Binding the glycosyltransferase TuaG with a nanobody

A glutamate projects from a helix on the target, a charged residue flanked by small alanines that leave room for larger side chains to settle beside it. Nearby run an exposed strand edge and several charged loops. This site belongs to the bacterial teichuronic acid biosynthesis glycosyltransferase TuaG, and the binder is a 121-residue nanobody. All structures and changes in binding described here come from computation, not from measurement.

Target sequence: MGDHDKSPDVSIITPVFNATPHLEETLNSVLAQSSPDWEHILIDDGSQDGSAAIIKRYAASDSRITLIRLEKNAGAAVARNAGIEAAKGRFIAFLDSDDLWLPEKLSAQVAFMESTGAALSYTGYEVMKEDGERTGEVSTAAASLSYRDMLRYNQIGCLTAMYDTRQVGKVYMPELRKRQDYALWLRILRQTGTARGLDQVLALYRQRSGSISRNKLDLIRYHWRLFREFEELSVARSAYYLAWNILGRLVKK

Starting nanobody: QWQLVESGGGLVQAGGSLRLSCTASGFTLIILGMGWYRQTAGNEREWVAWIFIRGVTNYADSVKGRFTISRDNAKNTVYLQMNSLKPEDTAVYYCAALAPRPGSNIAETYWGQGTPVTVSS

Backbone model:
């Protein structure tokens, strides 16, 4: 049987907006995966640079690479949801357009999810500088995380996450401009109770100056909306978990 | 052969309501999602609302709580219910559909002709 009759194991979702500095490195890290059983869905959210042209060149040479072009920048959540909608794979994984995966990421994480039965998993990652220099700073993966653990603060890096659509169906990013990935993990965890960690460095996170996540007042507003509107927690519980999220950021920095 | 046909635009007073509709026909592959954009004179098109085939919706911040997008799968039609309209909502509203290009691994946005909406003060 040829490859064209088989659904991929993993659908990889990459939102793209003006990503030319690093996009080819990200694409190449997926092409270098030891597993061949993937599709890479890149969603161009109205880029004005050469990002779409780069993706078209890659898609022309590899049928596993798909471009979805959105006309206007509607944000990462809309872009990721378009990718999730188009996904054909059993597993859905996420990779931002400036981050990298190590060659064994897909094969190791799929095997881990199959052997443990986990519906949501995550891995360790290492931080690299904007120019690609690896820092040696590692975020390890806890063996398991409960819904309650995750309410206290987000412990799952988006670039490390994979979930099993056979167990939970397709689960979409809620309508939240920031922290939509955290909201997705909470949404899955309400169904499954736990997520499982593979404590192996399988991804490289690129540091960027001026990141949207550096606006602390906006993050407080998005966490409050997340707890109140999407998780429907009481005012008291929302304040409690917001305090946990704030305390963790103050202590770490 | 494909068509996106908008209707429901017009003139309305501030505080009023309009319901836009858009019917898709002639697409040979499954439409992944449909939505609405709007454009005022001298500006680029601005995203308003989106609905995916499984019913997931997203809204621009400027219209949240006032606009509701919905889908009738049997009619291949999306609706934009616009309530509490403001003069700032005056624009040409364009239906958009996200669909694969036949014979390729590219999906892209297809556009309707637009329907004008004027909100008077």
């Amino acid at each position: 049987m040829g490859d064209h009759d088989k659904s991929p194991d993993v659908s990889i979702i990459t939102p793209v907006f003006n990503a030319t500095p690093h996009l080819e490195e990200t694409l190449n890290s997926v092409l270098a995966q030891s597993s061949p059983d993937w599709e890479h869905i890149l969603i161009d959210d109205g880029s004005q640079d050469g990002s779409a042209a780069i993706i078209k060149r890659y898609a022309a040479s590899d049928s596993r690479i798909t471009l979805i072009r959105l006309e206007k920048n509607a944000g990462a959540a809309v872009a990721r949801n378009a990718g999730i909608e188009a996904a054909k794979g059993r597993f859905i994984a996420f990779l931002d357009s400036d981050d990298l995966w190590l060659p064994e990421k897909l094969s190791a994480q799929v095997a881990f999810m199959e052997s443990t039965g986990a519906a949501l998993s995550y891995t360790g990652y290492e931080v690299m500088k904007e120019d690609g220099e690896r820092t040696g700073e590692v975020s390890t993966a806890a063996a398991s995380l409960s819904y309650r653990d995750m309410l206290r603060y987000n412990q799952i890096g988006c670039l490390t996450a994979m979930y099993d659509t056979r167990q939970v169906g397709k689960v979409y990013m809620p309508e939240l401009r920031k922290r939509q990935d955290y909201a997705l993990w909470l949404r899955i965890l309400r169904q499954t109770g736990t997520a499982r960690g593979l404590d192996q460095v399988l991804a490289l996170y690129r540091q960027r100056s001026g990141s949207i996540s550096r606006n602390k007042l906006d993050l407080i507003r998005y966490h409050w909306r997340l707890f109140r509107e999407f998780e429907e927690l009481s005012v008291a519980r929302s304040a409690y978990y917001l305090a946990w999220n704030i305390l963790g950021r103050l202590v770490k920095k | 052969q494909w068509q996106l046909v908008e209707s429901g635009g017009g003139l309305v007073q501030a505080g009023g309501s309009l319901r836009l509709s858009c019917t898709a026909s002639g697409f040979t592959l499954i439409i992944l999602g449909m939505g609405w954009y709007r454009q005022t004179a001298g500006n680029e098109r601005e995203w308003v609302a989106w609905i995916f085939i499984r019913g997931v919706t997203n809204y621009a911040d400027s219209v949240k709580g006032r606009f509701t997008i919905s889908r009738d799968n049997a009619k291949n039609t999306v609706y934009l219910q616009m309530n509490s309209l403001k003069p700032e909502d005056t624009a040409v509203y364009y239906c958009a559909a996200l669909a694969p290009r036949p014979g390729s691994n590219i999906a892209e946005t297809y556009w309707g002709q637009g329907t004008p909406v004027t909100v008077s003060s």

Numbering is sequential along each chain and follows no antibody scheme. In the starting model, the nanobody's CDR1 and CDR2 meet the helix carrying that glutamate, E85, while CDR3 lies along target residues I65 to R69. Each trial changes the current lead, meaning the best design so far, and is judged against it.

Trial 1. In CDR2, the binder's F52 rests against N81, A82 and E85 of the target helix. What is F52R likely to do to binding?

Result: Likely diminish it, and greatly. The variant has no reliably predicted placement on the target, so its contacts cannot be read. A flexible, charged arginine is probably a poor substitute for a flat nonpolar ring here, even with an acid close by.

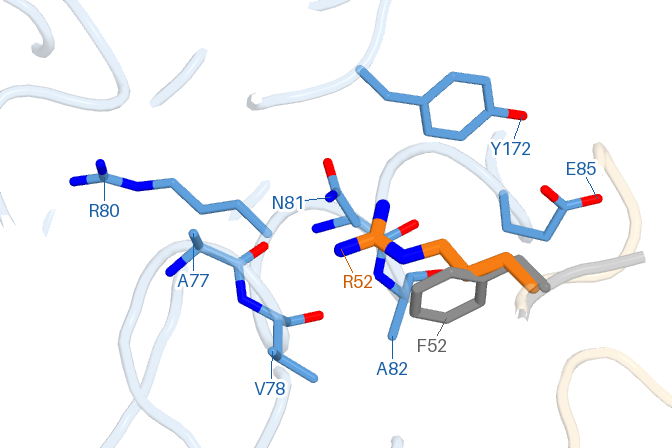
F52R is laid onto the earlier design's pose, with the old side chain gray, the new one orange and target residues, including N81, A82 and E85, blue. Dashes in these pictures mark polar contacts in a single prediction; a bond that most other predictions lack is treated as absent in the text.

Trial 2. The binder's L32, in CDR1, touches the target's E85 and A86. What is the predicted effect of L32N on binding?

Result: Negative. N32 still meets E85 but loses A86, and among other shifts the salt bridge from binder E44 to target K72 disappears. A polar amide is probably less suited than leucine to covering the alanine's methyl group.

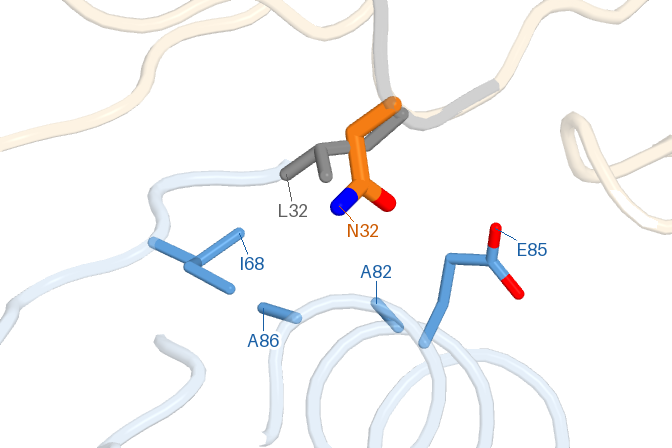
L32N is shown with target residues I68, A82, E85 and A86.

Trial 3. Binder L32 contacts target E85 and A86, while I53 in CDR2 leans on E85. How would you characterise the expected effect of L32Y/I53R?

Result: Favourable: predicted binding improves, and this variant becomes the current lead. Y32 keeps the leucine's partners, whereas R53 only grazes E85. Elsewhere, binder W50 and R54 gain contact with target V78 and Y172 respectively, and binder W111 hydrogen-bonds to target E71. The tyrosine ring may cover the helix better, but the swaps come together, so neither can take the credit.

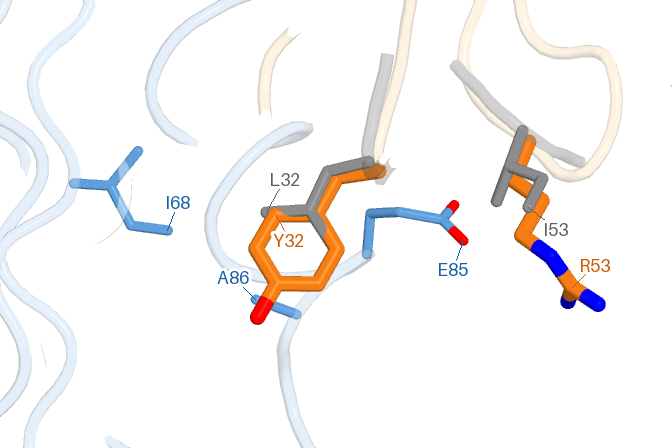
L32Y/I53R is shown with target residues I68, E85 and A86.

Trial 4. In CDR3, binder E108 hardly reaches target R69, while T109 pairs its backbone with R69 and hydrogen-bonds to the backbone of target R69 and L70. Can E108Y/T109K be regarded as beneficial for engaging the target?

Result: No, it is predicted to be strongly detrimental. Y108 lies against R69, and K109 touches target L70 and E71, but the threonine's hydrogen bonds are gone. Loosening this part of the strand pairing is a plausible cause, though the tyrosine may contribute.

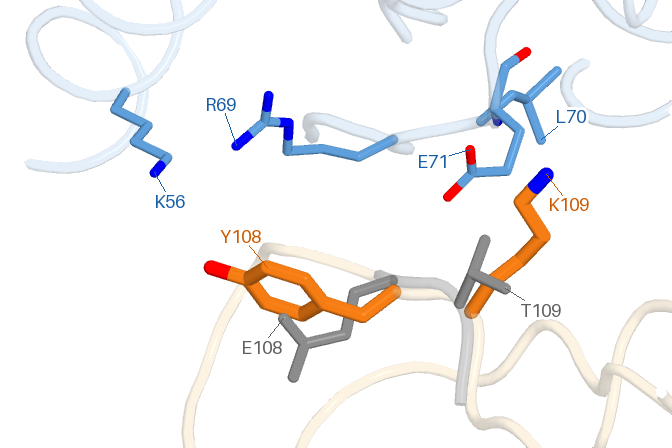
E108Y/T109K is shown with target residues K56, R69, L70 and E71.

Trial 5. The current lead's Y32 covers target E85 and A86. If only variants with better predicted binding are worth keeping, does Y32P qualify?

Result: It does not; predicted binding goes down. P32 makes only marginal contact with E85 and none with A86, and binder R54 loses target Y172. As with asparagine, the setback accompanies the loss of A86, suggesting that this position needs enough nonpolar bulk to reach it.

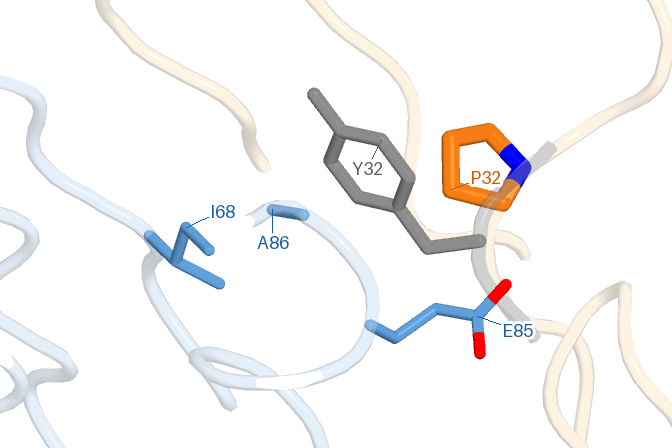
Y32P is shown with target residues I68, E85 and A86.

Trial 6. Binder T109 is hydrogen-bonded to the target backbone at R69 and L70. Would replacing the current lead with the T109D variant improve binding?

Result: No, the prediction is a setback. D109 touches L70 and bonds to the backbone of target E71, but gives up the original hydrogen bonds. Threonine's hydroxyl can donate a hydrogen to a backbone carbonyl and a charged aspartate side chain cannot, which may explain the loss.

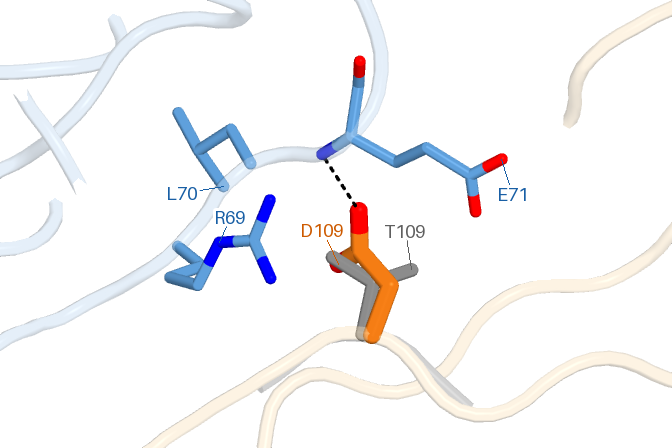
T109D is shown with target residues R69, L70 and E71.

Trial 7. In CDR3, binder N105 touches target A59, hydrogen-bonds to the backbone of A59 and I65, and pairs its own backbone with target L67. What is N105F likely to do to binding?

Result: Likely diminish it sharply. F105 keeps the L67 pairing and lies against target K56, A59 and A60, but its ring cannot reproduce the amide's hydrogen bonds. Added nonpolar contact apparently does not repay their loss.

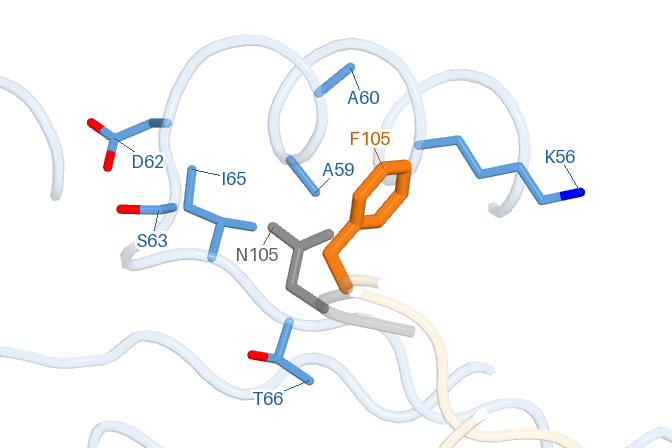
N105F is shown with target residues including K56, A59, A60 and I65.

Trial 8. In the current lead, F52 sits against target V78, N81, A82 and E85, while R53 just brushes E85. What is the predicted effect of F52Y/R53H?

Result: Negative, by a large margin. Y52 hydrogen-bonds to the backbone of V78 and A82, and H53 remains at the fringe of E85. However, binder W50 loses target V78, binder Y37 loses target K72, and binder T109 loses a bond to the target backbone at R69. Accommodating the hydroxyl may shift the whole nanobody, although this trial does not separate the swaps.

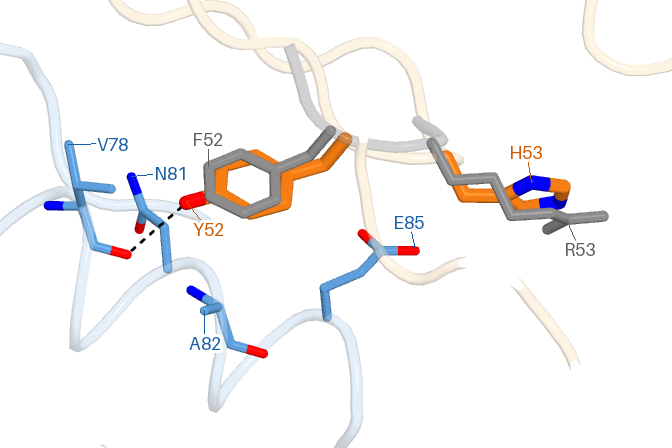
F52Y/R53H is shown with target residues V78, N81, A82 and E85.

Trial 9. Binder E108 makes only glancing contact with target R69. How would you characterise the expected effect of E108D?

Result: Favourable: predicted binding improves, and D108 joins Y32 and R53 in the current lead. The shorter acid also scarcely meets R69 in this model, so the contacts do not explain the gain.

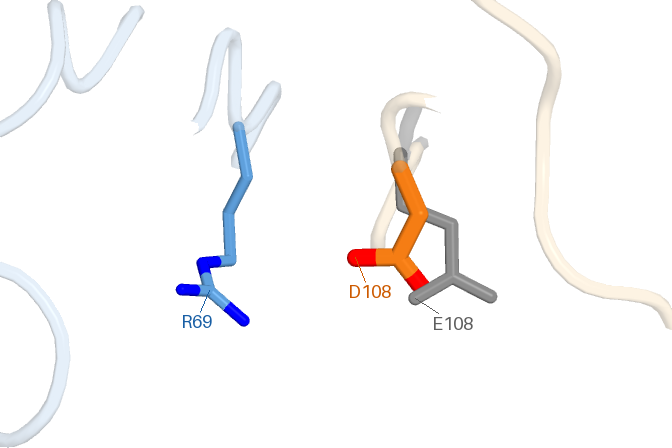
E108D is shown with target residue R69.

Trial 10. Binder N105 bonds to the target backbone at A59 and I65, alongside its main-chain pairing with L67. Can N105S be regarded as beneficial for engaging the target?

Result: No, it is predicted to be detrimental. S105 retains only the pairing with L67. Serine is polar but probably too short to reach the asparagine's partners. Together with the phenylalanine result, this suggests that both length and hydrogen bonding matter here.

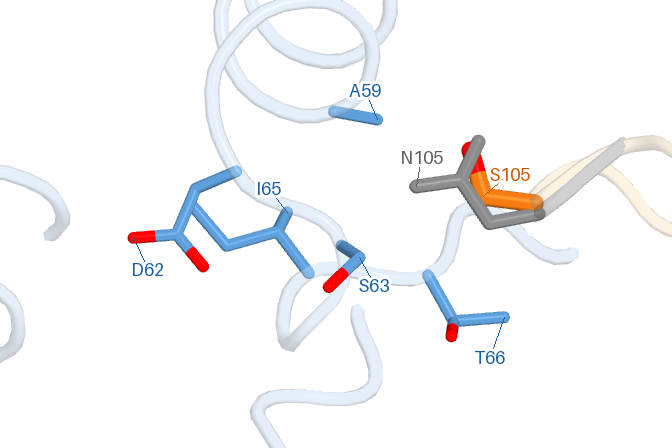
N105S is shown with target residues including A59, D62 and I65.

Trial 11. Binder R54 forms a salt bridge with target E85 but also lies against the positively charged target K170. Binder A107 touches target I68 and pairs its backbone with L67 and R69. If only predicted gains count, does R54S/A107I qualify?

Result: It qualifies; predicted binding goes up, and both swaps enter the current lead. S54 hydrogen-bonds to E85 through its side chain and backbone, and touches target Y172. I107 preserves the strand pairing and contacts target T66 as well as I68. Relief of repulsion near K170, fuller coverage of the strand, or both could account for the gain.

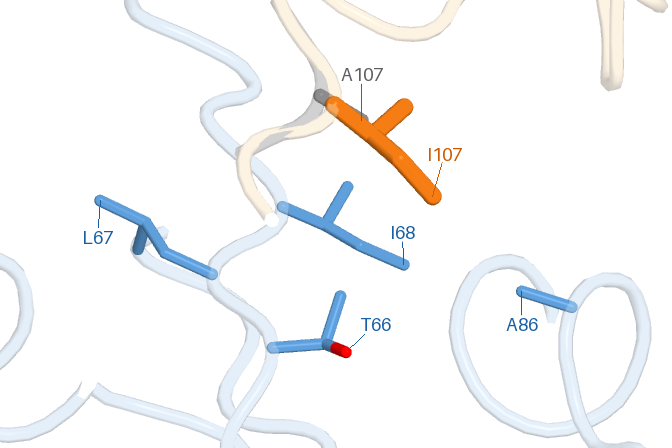
A107I is shown with target residues T66, L67, I68 and A86.

Trial 12. Binder F52 rests on target N81, A82 and E85, and binder T109 holds the target backbone at R69 and L70. Would replacing the current lead with the F52D/T109S variant improve binding?

Result: No, the prediction is a major setback. D52 touches target Y172 and brings a negative charge near E85, while binder S54 and N58 lose their hydrogen bonds to E85 and N81 respectively. S109 keeps a bond to the R69 backbone but loses the main-chain pairing and the bond to L70. Repulsion at the helix and a looser hold on the strand may both contribute.

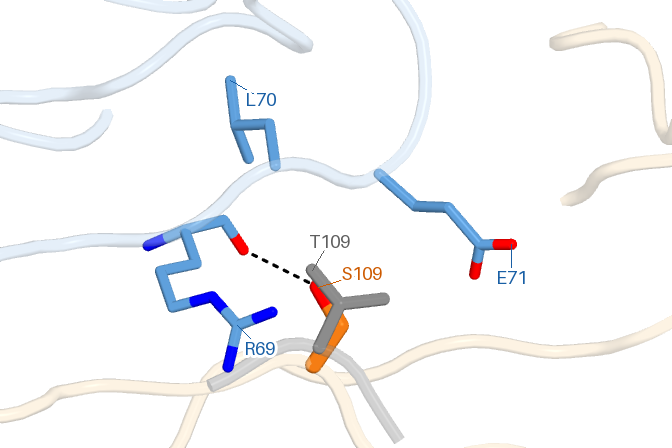
T109S is shown with target residues R69, L70 and E71.

Trial 13. Again, binder F52 lies on the target helix at N81, A82 and E85, and T109 bonds to target R69 and L70. What is F52L/T109Y likely to do to binding?

Result: Likely diminish it. L52 contacts target N81, E85 and Y172 but not A82. Y109 leans on target L70 and E71 without the threonine's hydrogen bonds, and binder Y37 and R45 lose target K72. Either swap could be responsible, since each gives up part of the original fit.

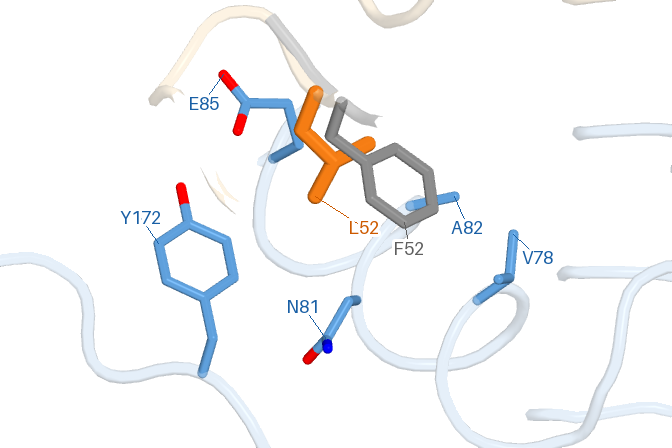
F52L is shown with target residues V78, N81, A82, E85 and Y172.

Trial 14. In CDR2, binder Y59 touches target E175 and bonds to it through its own backbone. In the current lead's model, D108 now forms a salt bridge with target R69. What is the predicted effect of Y59F/D108N?

Result: Neutral, so the current lead stays. F59 and N108 only skim E175 and R69, and binder R101 no longer sits near the like charge of R69. The lost interactions may be worth little, or reduced repulsion may offset them.

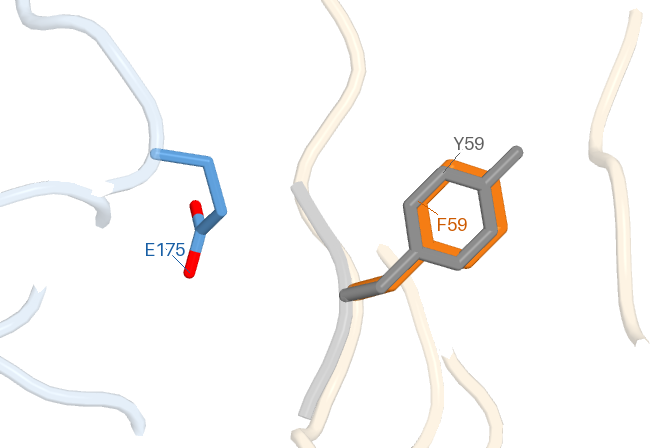
Y59F is shown with target residue E175.

Trial 15. Binder R53 is only just in contact with target E85. How would you characterise the expected effect of R53L?

Result: Neutral: predicted binding is essentially unaltered, and R53 stays. L53 settles against E85, while binder W111 loses contact with target K72. A positive charge seems unnecessary here, which hints, without proving, that Y32 matters more to the gain in trial 3.

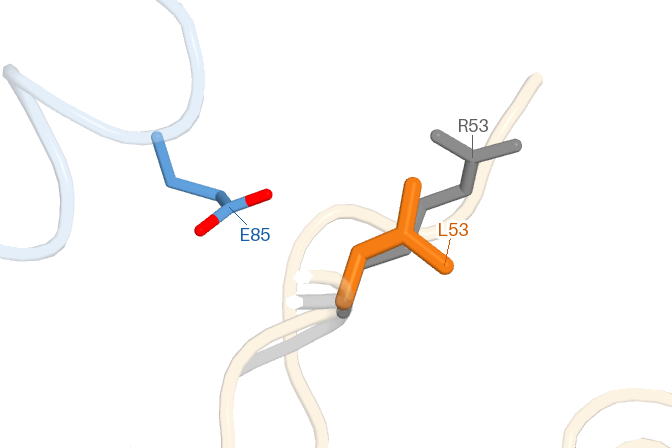
R53L is shown with target residue E85.

The best design overall is the one from trial 11, which carries L32Y/I53R/R54S/A107I/E108D. Its predicted binding is far better than that of the starting nanobody, and its interface is modelled with confidence.

Final nanobody: QWQLVESGGGLVQAGGSLRLSCTASGFTLIIYGMGWYRQTAGNEREWVAWIFRSGVTNYADSVKGRFTISRDNAKNTVYLQMNSLKPEDTAVYYCAALAPRPGSNIIDTYWGQGTPVTVSS

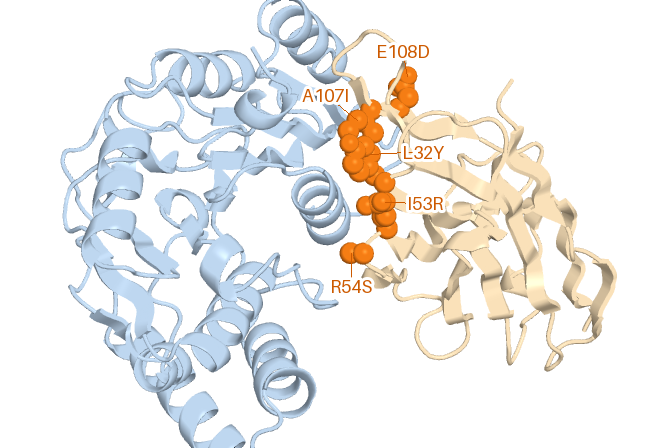
The final complex is shown with the target pale blue, the binder pale orange and the side chains that differ from the start as orange spheres.

At the target helix, the predictions favour nonpolar cover around A82, E85 and A86: phenylalanine at binder position 52 and a large side chain such as tyrosine at 32. Asparagine or proline at 32 and arginine at 52 are best avoided, and variants with aspartate, tyrosine or leucine at 52 also lose ground, though each carries another swap. Position 53 accepts arginine or leucine.

Along the target strand, the predictions favour a CDR3 that keeps its backbone paired with L67 and R69, with asparagine at binder position 105 and threonine at 109 bonding to the target backbone. Isoleucine at 107, covering target T66 and I68, is favoured together with serine at 54, which bonds to E85 without placing a positive charge beside target K170. Aspartate is preferred to glutamate at 108, for reasons that remain unclear. Above all, the predictions argue against trading the hydrogen bonds of N105 and T109 for bulk or charge.